The surface this nanobody covered was an exposed strand, a neighboring loop and the area beside them, set with basic and aromatic side chains. It belonged to a putative phage head-tail adaptor from Lactobacillaceae, possibly a single domain of that protein. Every structure and every effect on binding described here was computed, not measured.

The target sequence was: MQIAVQRLCKVVSFGTVDSVENDNTGDYYTKFVAQFSKHYADYQRTQTQNYQVNGTDLANTIIIVIRSTDKVDKALKAQFKNSEDVYDIVDISKGTTGKPIDYDLVTLKLQKGV

The starting nanobody, numbered sequentially along its chain, was: QVQLVESGGGSVQAGGSLRLSCAASGNTDLIDTMGWFRQAPGKEREGVAALSTNGGSTYYADSVKGRFTVSLDNAKNTVYLQMNSLKPEDTALYYCAAADIIGSNLERFRRYVDYWGQGTQVTVSA

In silico complex, binder last:
């Protein structure tokens, strides 16, 4: 499915998470370590698409659009500007339009307890 | 594909100035970070300066801060390096570099470089 291309104005960071020990308590917390960022736009699911994902593993996920790259894979996490929330990458749909520039759809799921 | 072509290198006495240019051609809409690296004889290639092509952040090695300025002409897809107060230790082959990600510092940018130029020699004599 081809998406009407909009200007990619927003920025998302991709990176890894580390478990970091709190020296005072010995407890661990998650720290996002950005590796790089990309410009993105939001992808708005249709109402029919929302019904199709309801009750599945894709429930409560969002989709973003980025210019195609080999550098984003499902081993990375994502974090948006001005947010401490960390997202798992659960799917990447690669663009194959044959145009000079292709776009990827990246499906993100918020990590619980983060 | 993207091609990078450097120019503006040369010889200068210490205290002098040079301005390097790097013109990008091809699928330049893919490029989110451009910058400069250098390699002196017997040393590893090191980051010098970089910027995000969307007008965001600039980054400099500590050894060049206050002396070098990186800038971008988006209309020409050309990145510049203005080098002032040159020292003999600035002598190196200077490379233009580009990546399809937004780098957050020179170390991150170096890791993800997709395209390198051929290099332009800068020689600073005492």
């Amino acid at each position: 499915m081809q998406i009407a291309v909009q200007r990619l104005c927003k920025v998302v960071s991709f990176g890894t998470v580390d478990s970091v020990e709190n020296d005072n308590t010995g407890d661990y917390y998650t720290k996002f370590v950005a590796q790089f960022s990309k410009h993105y736009a939001d992808y708005q699911r249709t109402q029919t698409q929302n019904y199709q994902v309801n009750g599945t593993d894709l429930a409560n996920t969002i989709i973003i659009v980025i210019r195609s790259t080999d550098k984003v894979d499902k081993a990375l996490k994502a974090q948006f500007k001005n947010s401490e929330d960390v997202y798992d990458i659960v799917d990447i749909s690669k663009g194959t339009t044959g145009k000079p520039i292709d776009y990827d759809l990246v499906t993100l799921k918020l990590q619980k307890g983060v | 594909q993207v091609q990078l072509v450097e120019s503006g290198g040369g010889s200068v006495q210490a205290g002098g100035s040079l301005r390097l240019s790097c013109a990008a051609s091809g699928n330049t809409d893919l490029i989110d970070t451009m910058g400069w690296f250098r390699q002196a004889p017997g040393k590893e290639r090191e980051g010098v300066a970089a910027l995000s092509t969307n007008g965001g952040s600039t980054y400099y090695a500590d050894s060049v801060k206050g002396r070098f300025t990186v800038s971008l002409d988006n209309a020409k897809n050309t990145v510049y390096l203005q080098m002032n107060s040159l020292k003999p230790e600035d002598t190196a082959l200077y490379y233009c570099a580009a990546a399809d990600i937004i780098g957050s510092n020179l170390e991150r940018f170096r890791r993800y470089v997709d395209y390198w130029g051929q290099g332009t020699q800068v020689t600073v004599s005492a």

At the outset, the binder's CDR3 lay along the target's A34 to K38 and reached K71 in the loop. CDR2 met the target's H39, while CDR1 touched its R67 and I101. Each new design was made from the best so far, which we'll call the working design, and compared with it.

## Design 1: D32E/S52D

D32E/S52D, in CDR1 and CDR2, gave higher predicted affinity and became the working design. The binder's D32 had formed a salt bridge with the target's R67. The longer glutamate paired with K38 instead and hydrogen-bonded to H39, including its backbone. The binder's S52 had held no lasting contact, whereas D52 also bonded to H39. Both acids plausibly suited this basic patch, though their contributions could not be separated.

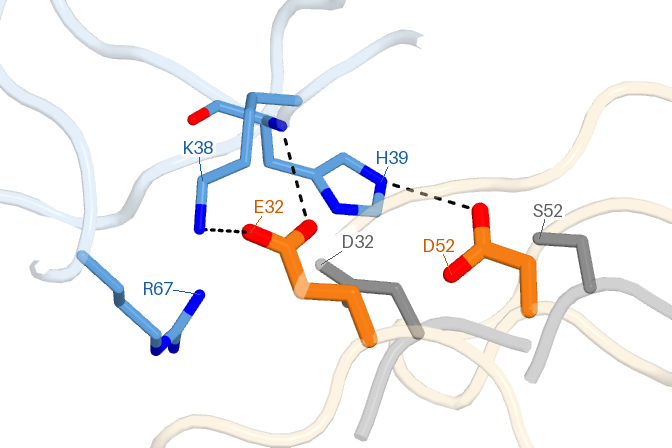
D32E/S52D beside the target's K38, H39 and R67, with old side chains in gray, new ones in orange and target residues in blue. In every panel, a dashed line is a polar contact in that particular model; the description keeps to bonds found in a majority of the models.

## Design 2: E32D/D100E

With E32D/D100E, predicted affinity was far lower. Shortened again, binder residue 32 gave up the target's K38 and H39 and kept company only with R67. In CDR3, lengthening D100 preserved its backbone hydrogen bond to the target's K38 but cost the hydrogen bond to T69 and the salt bridge with K71. Neither charge changed, so reach was the likely problem at one or both positions.

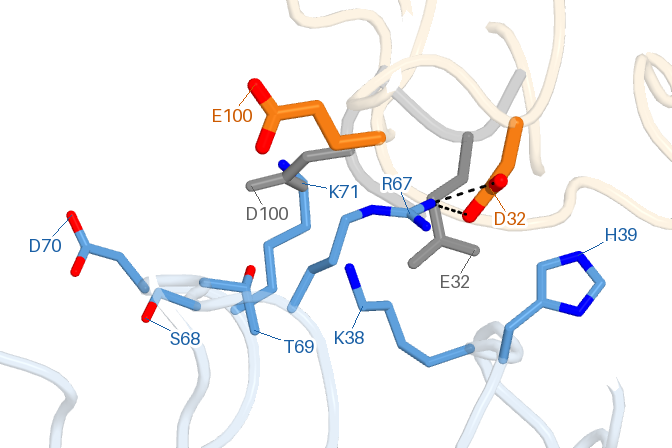
E32D/D100E near the target's K38, H39, R67, T69 and K71.

## Design 3: D29I/D114Y

D29I/D114Y lowered predicted affinity. In CDR1, isoleucine kept residue 29's backbone hydrogen bond to the target's R67 but no longer touched the target's I101. In CDR3, tyrosine removed D114's salt bridge with the target's K71 and found no regular partner. The binder's I101 also left K71, and its D100 sat near the target's like-charged D70. Disturbance around K71 seemed the likelier cause.

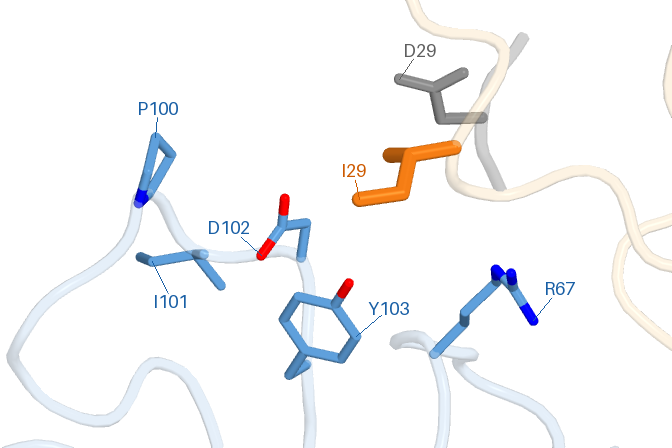
D29I near the target's R67, I101 and Y103.

## Design 4: E32Y

Predicted affinity was much lower for E32Y alone. The binder's tyrosine rested against the target's K38, H39 and R67, but glutamate's salt bridge with K38 and hydrogen bonds to H39 were gone. Filling the space was evidently not enough: this cluster appeared to need a charged hydrogen-bond acceptor.

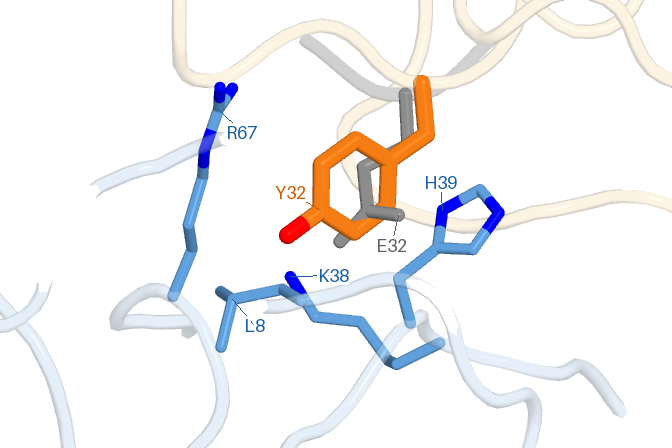
E32Y among the target's K38, H39 and R67.

## Design 5: N54D

N54D, in CDR2, left predicted affinity about the same and was not kept. The binder's asparagine had leaned on the target's H39 and hydrogen-bonded to the backbone of L8. Aspartate stayed against H39, bonded to it and formed a salt bridge with R67, but lost L8. Perhaps the exchanges cancelled; a new salt bridge did not guarantee a gain.

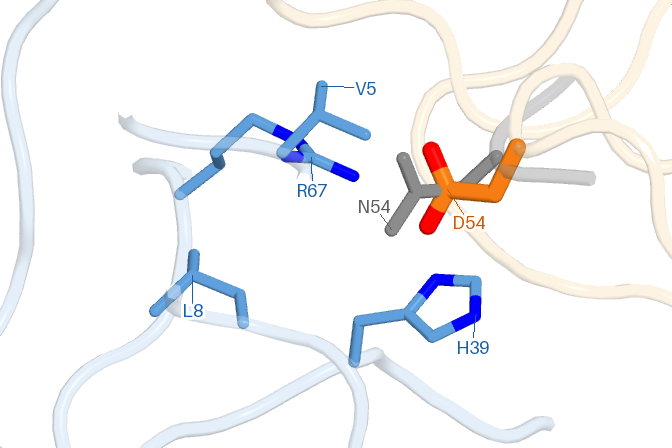
N54D near the target's L8, H39 and R67.

## Design 6: D100Q/I102N

For the CDR3 pair D100Q/I102N, predicted affinity was far lower. The binder's D100 had engaged the target's K38, T69 and K71, while its I102 had nestled against V11, S37, K38 and H39 and bonded backbone to backbone with S37. The variant could not be placed reliably on the target, so its contacts were unknown. Losing the charge, the hydrophobic side chain or both may have been responsible.

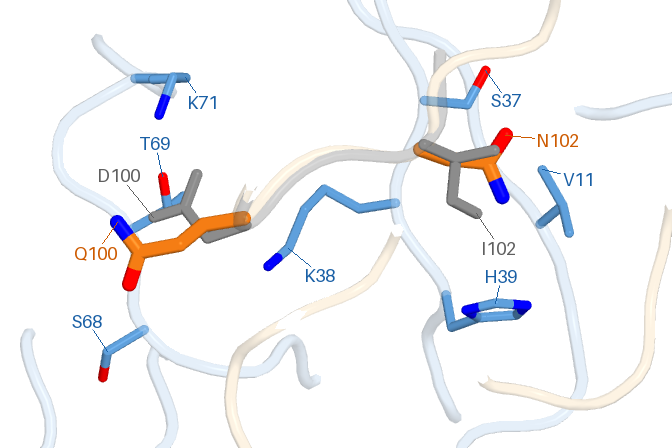
I102N/D100Q laid onto the earlier design's pose, near the target's V11, S37, K38, T69 and K71.

## Design 7: D29F/R108L

D29F/R108L produced higher predicted affinity, and both mutations entered the working design. The binder's F29 kept the backbone bond to the target's R67 and spread its contact from the target's I101 to V5, R67 and Y103, a largely nonpolar surface suited to a ring. Its E32 added a salt bridge with R67. In CDR3, R108 had lain against the target's Q35 and bonded to the backbone of A34, whereas leucine only grazed Q35. Removing positive charge near a basic surface might also have helped, so neither mutation could claim the gain.

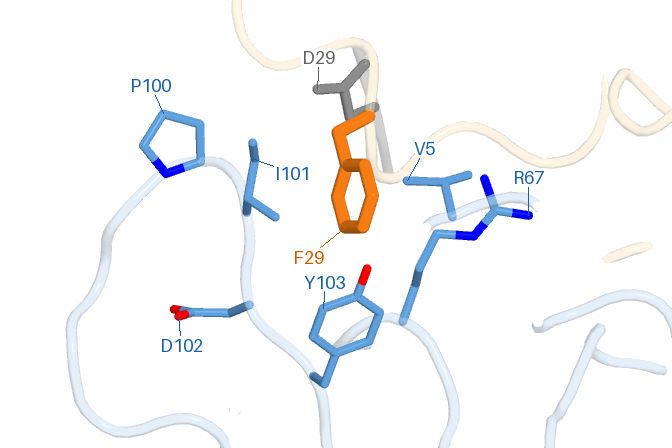
D29F near the target's V5, R67, I101 and Y103.

## Design 8: N54D

On this new background, N54D left predicted affinity essentially unchanged and was set aside. Asparagine and aspartate both simply rested against the target's H39, with no salt bridge this time. Elsewhere a few contacts slipped, including the binder's F29 with the target's V5. Position 54 seemed indifferent to the added charge.

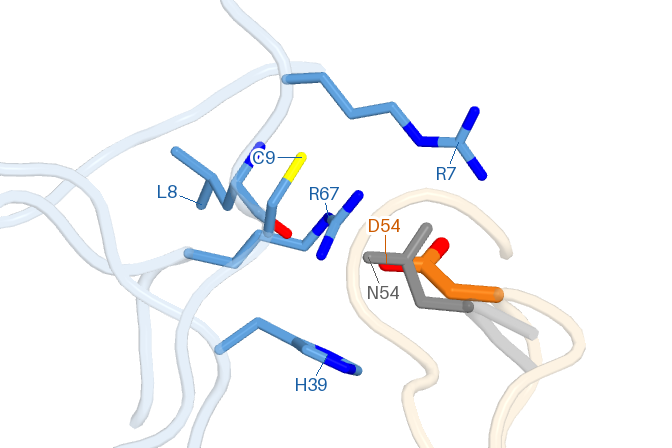
N54D near the target's L8, H39 and R67.

## Design 9: I102T/Y112S

Predicted affinity came out lower with I102T/Y112S, both in CDR3. The binder's threonine retained the backbone pairing with the target's S37 and contact with K38 and H39, but lost V11. The binder's Y112 had covered the target's Q35, F36 and K71, while serine offered only a backbone hydrogen bond to K71. Both mutations reduced nonpolar surface, a plausible reason for the decline.

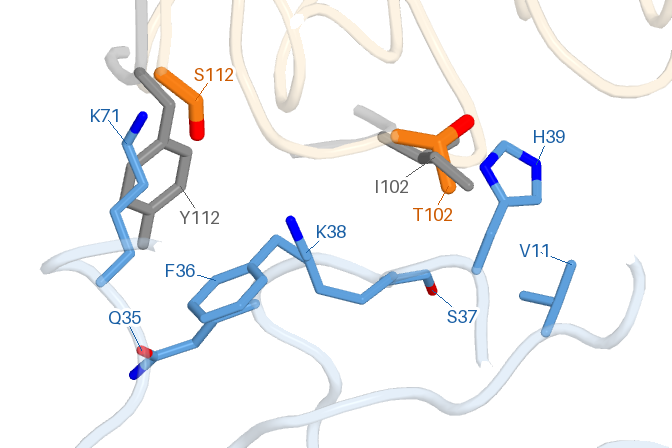
I102T/Y112S near the target's V11, Q35, F36, S37 and K71.

## Design 10: Y112F/D114L

Y112F/D114L led to lower predicted affinity. Without its hydroxyl, the binder's ring still met the target's F36 and K71 but left Q35. Leucine merely brushed K71, where the binder's D114 had made a salt bridge, and its D100 again sat close to the target's D70. The echo of D29I/D114Y suggested that the acid at 114 mattered, although it was never changed alone.

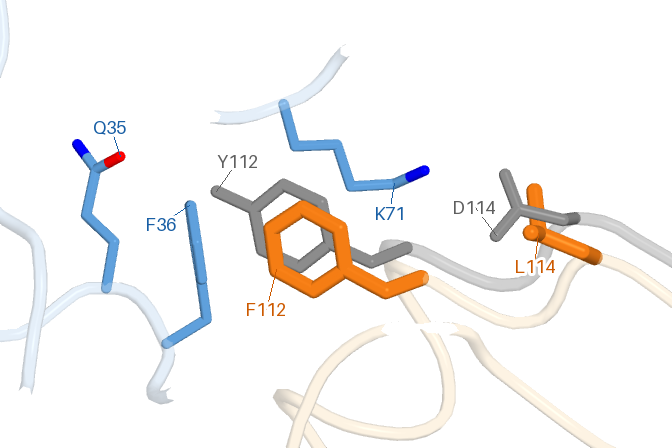
Y112F/D114L beside the target's Q35, F36 and K71.

## Design 11: I101E

The single CDR3 mutation I101E gave sharply lower predicted affinity. The binder's isoleucine had fitted against the target's F36, K38 and K71, and with glutamate no dependable binding arrangement emerged. Nearby lysines might seem to invite an acid, but their side chains have long hydrocarbon stems. Together with F36, these probably formed a greasy seat where a carboxylate was costly to bury.

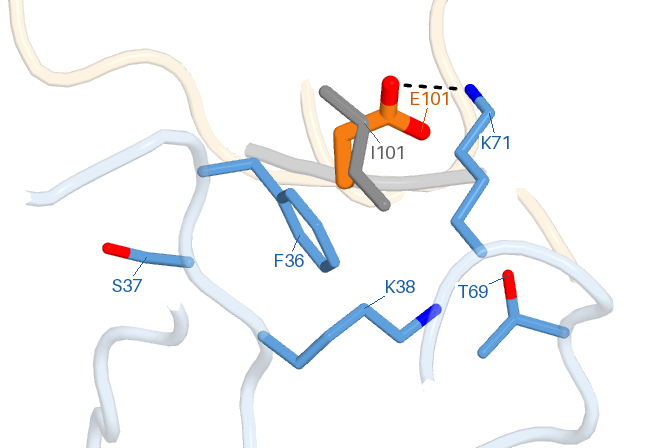
I101E near the target's F36, K38 and K71.

## Design 12: G103P

Predicted affinity was higher with G103P, which joined the working design. The binder's glycine, in CDR3, had made no persistent contact, and proline only skimmed the target's Q35 and F36. The larger change was next door, where the binder's S104 gained hydrogen bonds to the backbone of the target's A34 and Q35. Proline restricts backbone motion and may have held the loop in shape for this pairing. That apparently outweighed losing a bond from the binder's E32 to H39 and the contact of its I102 with K38.

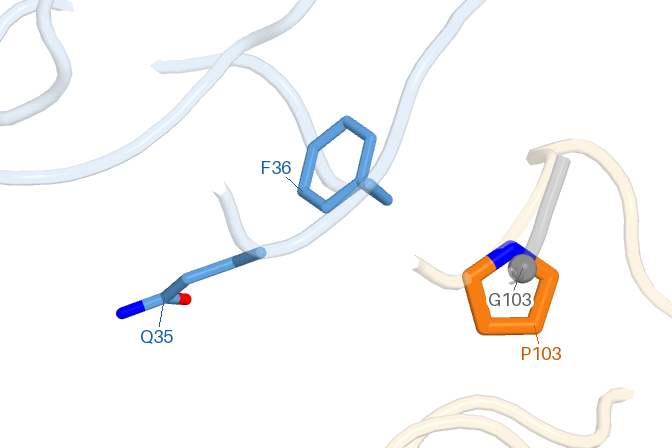
G103P beside the target's Q35 and F36.

## Design 13: D52R/R111K

D52R/R111K was lower in predicted affinity. The binder's R52 still hydrogen-bonded to the target's H39 but no longer lay against it as D52 had. In CDR3, residue 111 hardly reached the target's Q35 as either arginine or lysine, and the binder's S104 lost a bond to the backbone of F36. Reversing a charge beside a basic patch was the more probable cause, though it was not isolated.

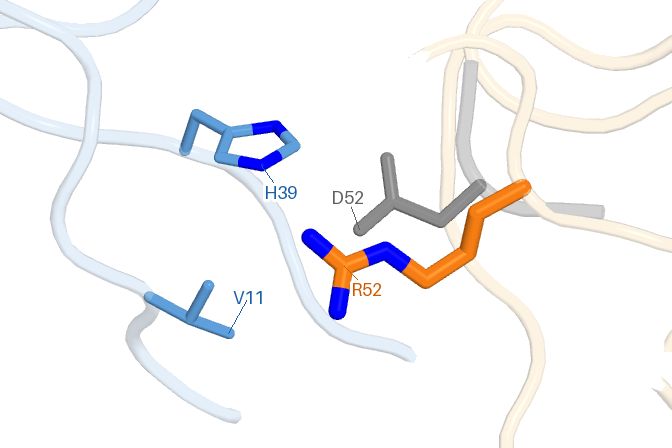
D52R near the target's V11 and H39.

## Design 14: F29D/I102V

Predicted affinity held about level with F29D/I102V, and the working design stayed. Back as aspartate, binder residue 29 kept its backbone bond to the target's R67 but lost the ring's contacts with V5, R67 and Y103. It touched the target's I101 instead, as did the binder's L30. Valine at 102 preserved the backbone pairing with the target's S37, though it no longer pressed against that residue. Unless the mutations offset each other, F29 mattered less than its contacts had suggested.

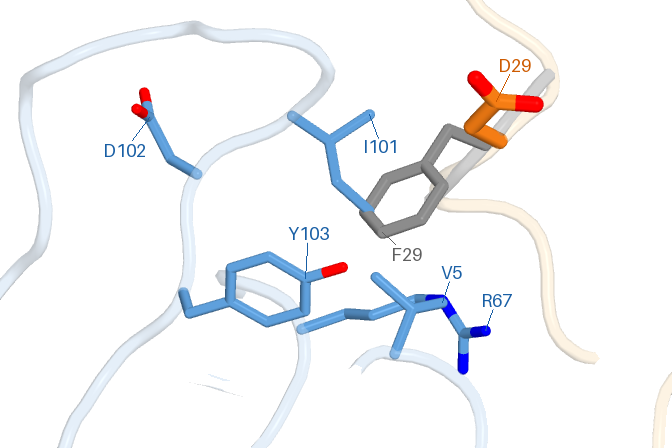
F29D near the target's V5, R67, I101 and Y103.

## Design 15: P103N

Replacing the proline, in P103N, brought predicted affinity lower. The binder's asparagine traded light contact with the target's Q35 and F36 for a hydrogen bond to the backbone of Q35. However, the binder's S104 lost its bonds to A34 and Q35. With glycine and asparagine both trailing proline, this position's main job seemed to be shaping the loop.

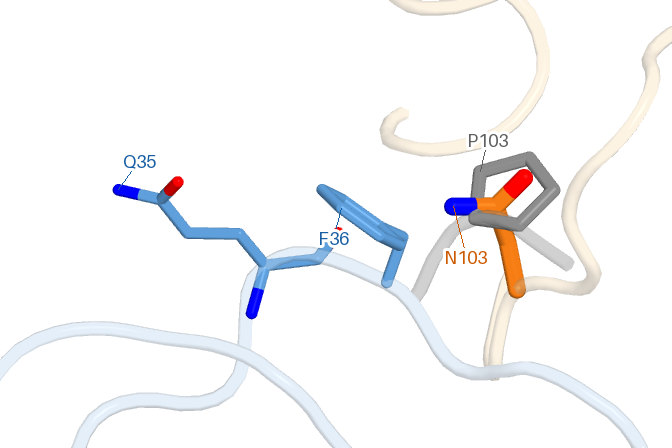
P103N beside the target's Q35 and F36.

## Design 16: F29I/I102V

F29I/I102V made no appreciable difference to predicted affinity and was not adopted. The binder's I29 kept the target's V5 and the backbone bond to R67, and it gained the target's I101 while losing the ring's contacts with R67 and Y103. The binder's V102 again paired with the backbone of the target's S37. Alongside valine, quite different side chains at 29 fared alike, perhaps because all retained the backbone bond.

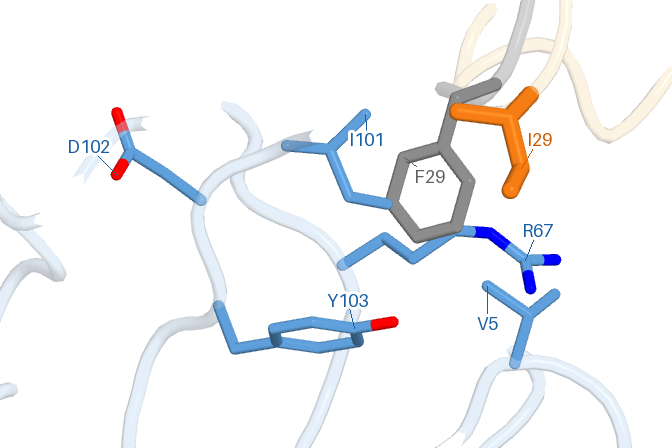
F29I near the target's V5, R67, I101 and Y103.

## Design 17: L30E/D100G

The result of L30E/D100G was lower predicted affinity. In CDR1, the binder's L30 had rested on the target's R67, but glutamate formed no lasting contact despite its complementary charge. The binder's F29 also came away from the target's V5, R67 and Y103. Glycine at 100 kept the backbone bond to the target's K38 but had no side chain for T69 or K71. Either set of losses could have explained the drop.

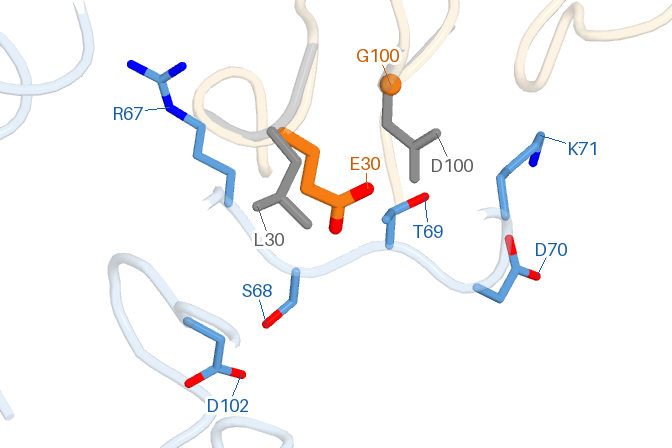
D100G/L30E near the target's R67, T69 and K71.

## What the predictions favored

The best design overall was design 12, carrying D29F/D32E/S52D/G103P/R108L. Its predicted affinity was far higher than the starting nanobody's, and its interface was modelled with confidence.

Its sequence was: QVQLVESGGGSVQAGGSLRLSCAASGNTFLIETMGWFRQAPGKEREGVAALDTNGGSTYYADSVKGRFTVSLDNAKNTVYLQMNSLKPEDTALYYCAAADIIPSNLELFRRYVDYWGQGTQVTVSA

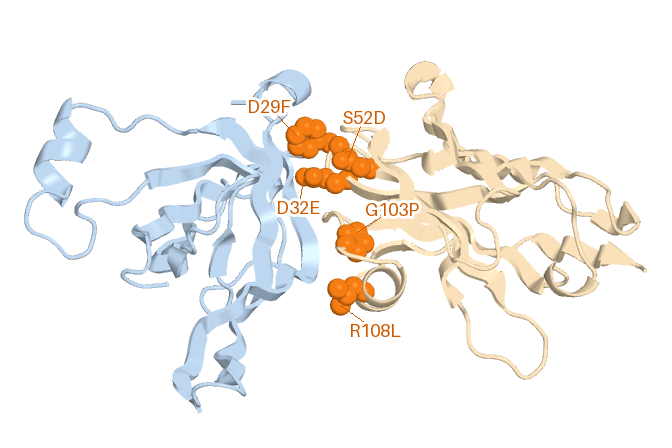
The whole final complex, with the target in pale blue, the binder in pale orange and side chains that differ from the start as orange spheres.

The predictions favored well-placed acids facing the target's basic side chains. The binder's E32 bridged K38 and R67 and bonded to H39, with D52 alongside. Its D100 served the target's T69 and K71, and D114 also paired with K71. Among these acids, only E32 was tested alone.

They also favored a CDR3 that hugged the target's strand. That meant hydrophobic I101 against the target's F36, K38 and K71, with the binder's aromatic Y112 nearby. It meant isoleucine or valine at 102 pairing with the target's S37, and proline at 103, apparently positioning S104 against the target's backbone. Binder positions 29 and 54 looked more forgiving.

The clearest things to avoid, by these predictions, were an acid at binder position 101, tyrosine at 32, and glycine or asparagine in place of P103. Paired mutations also cautioned against altering D100 or D114, putting arginine at 52, or making 30, 102 or 112 more polar. Opposite charge seemed to help only where a side chain could reach its partner without displacing a hydrophobic contact.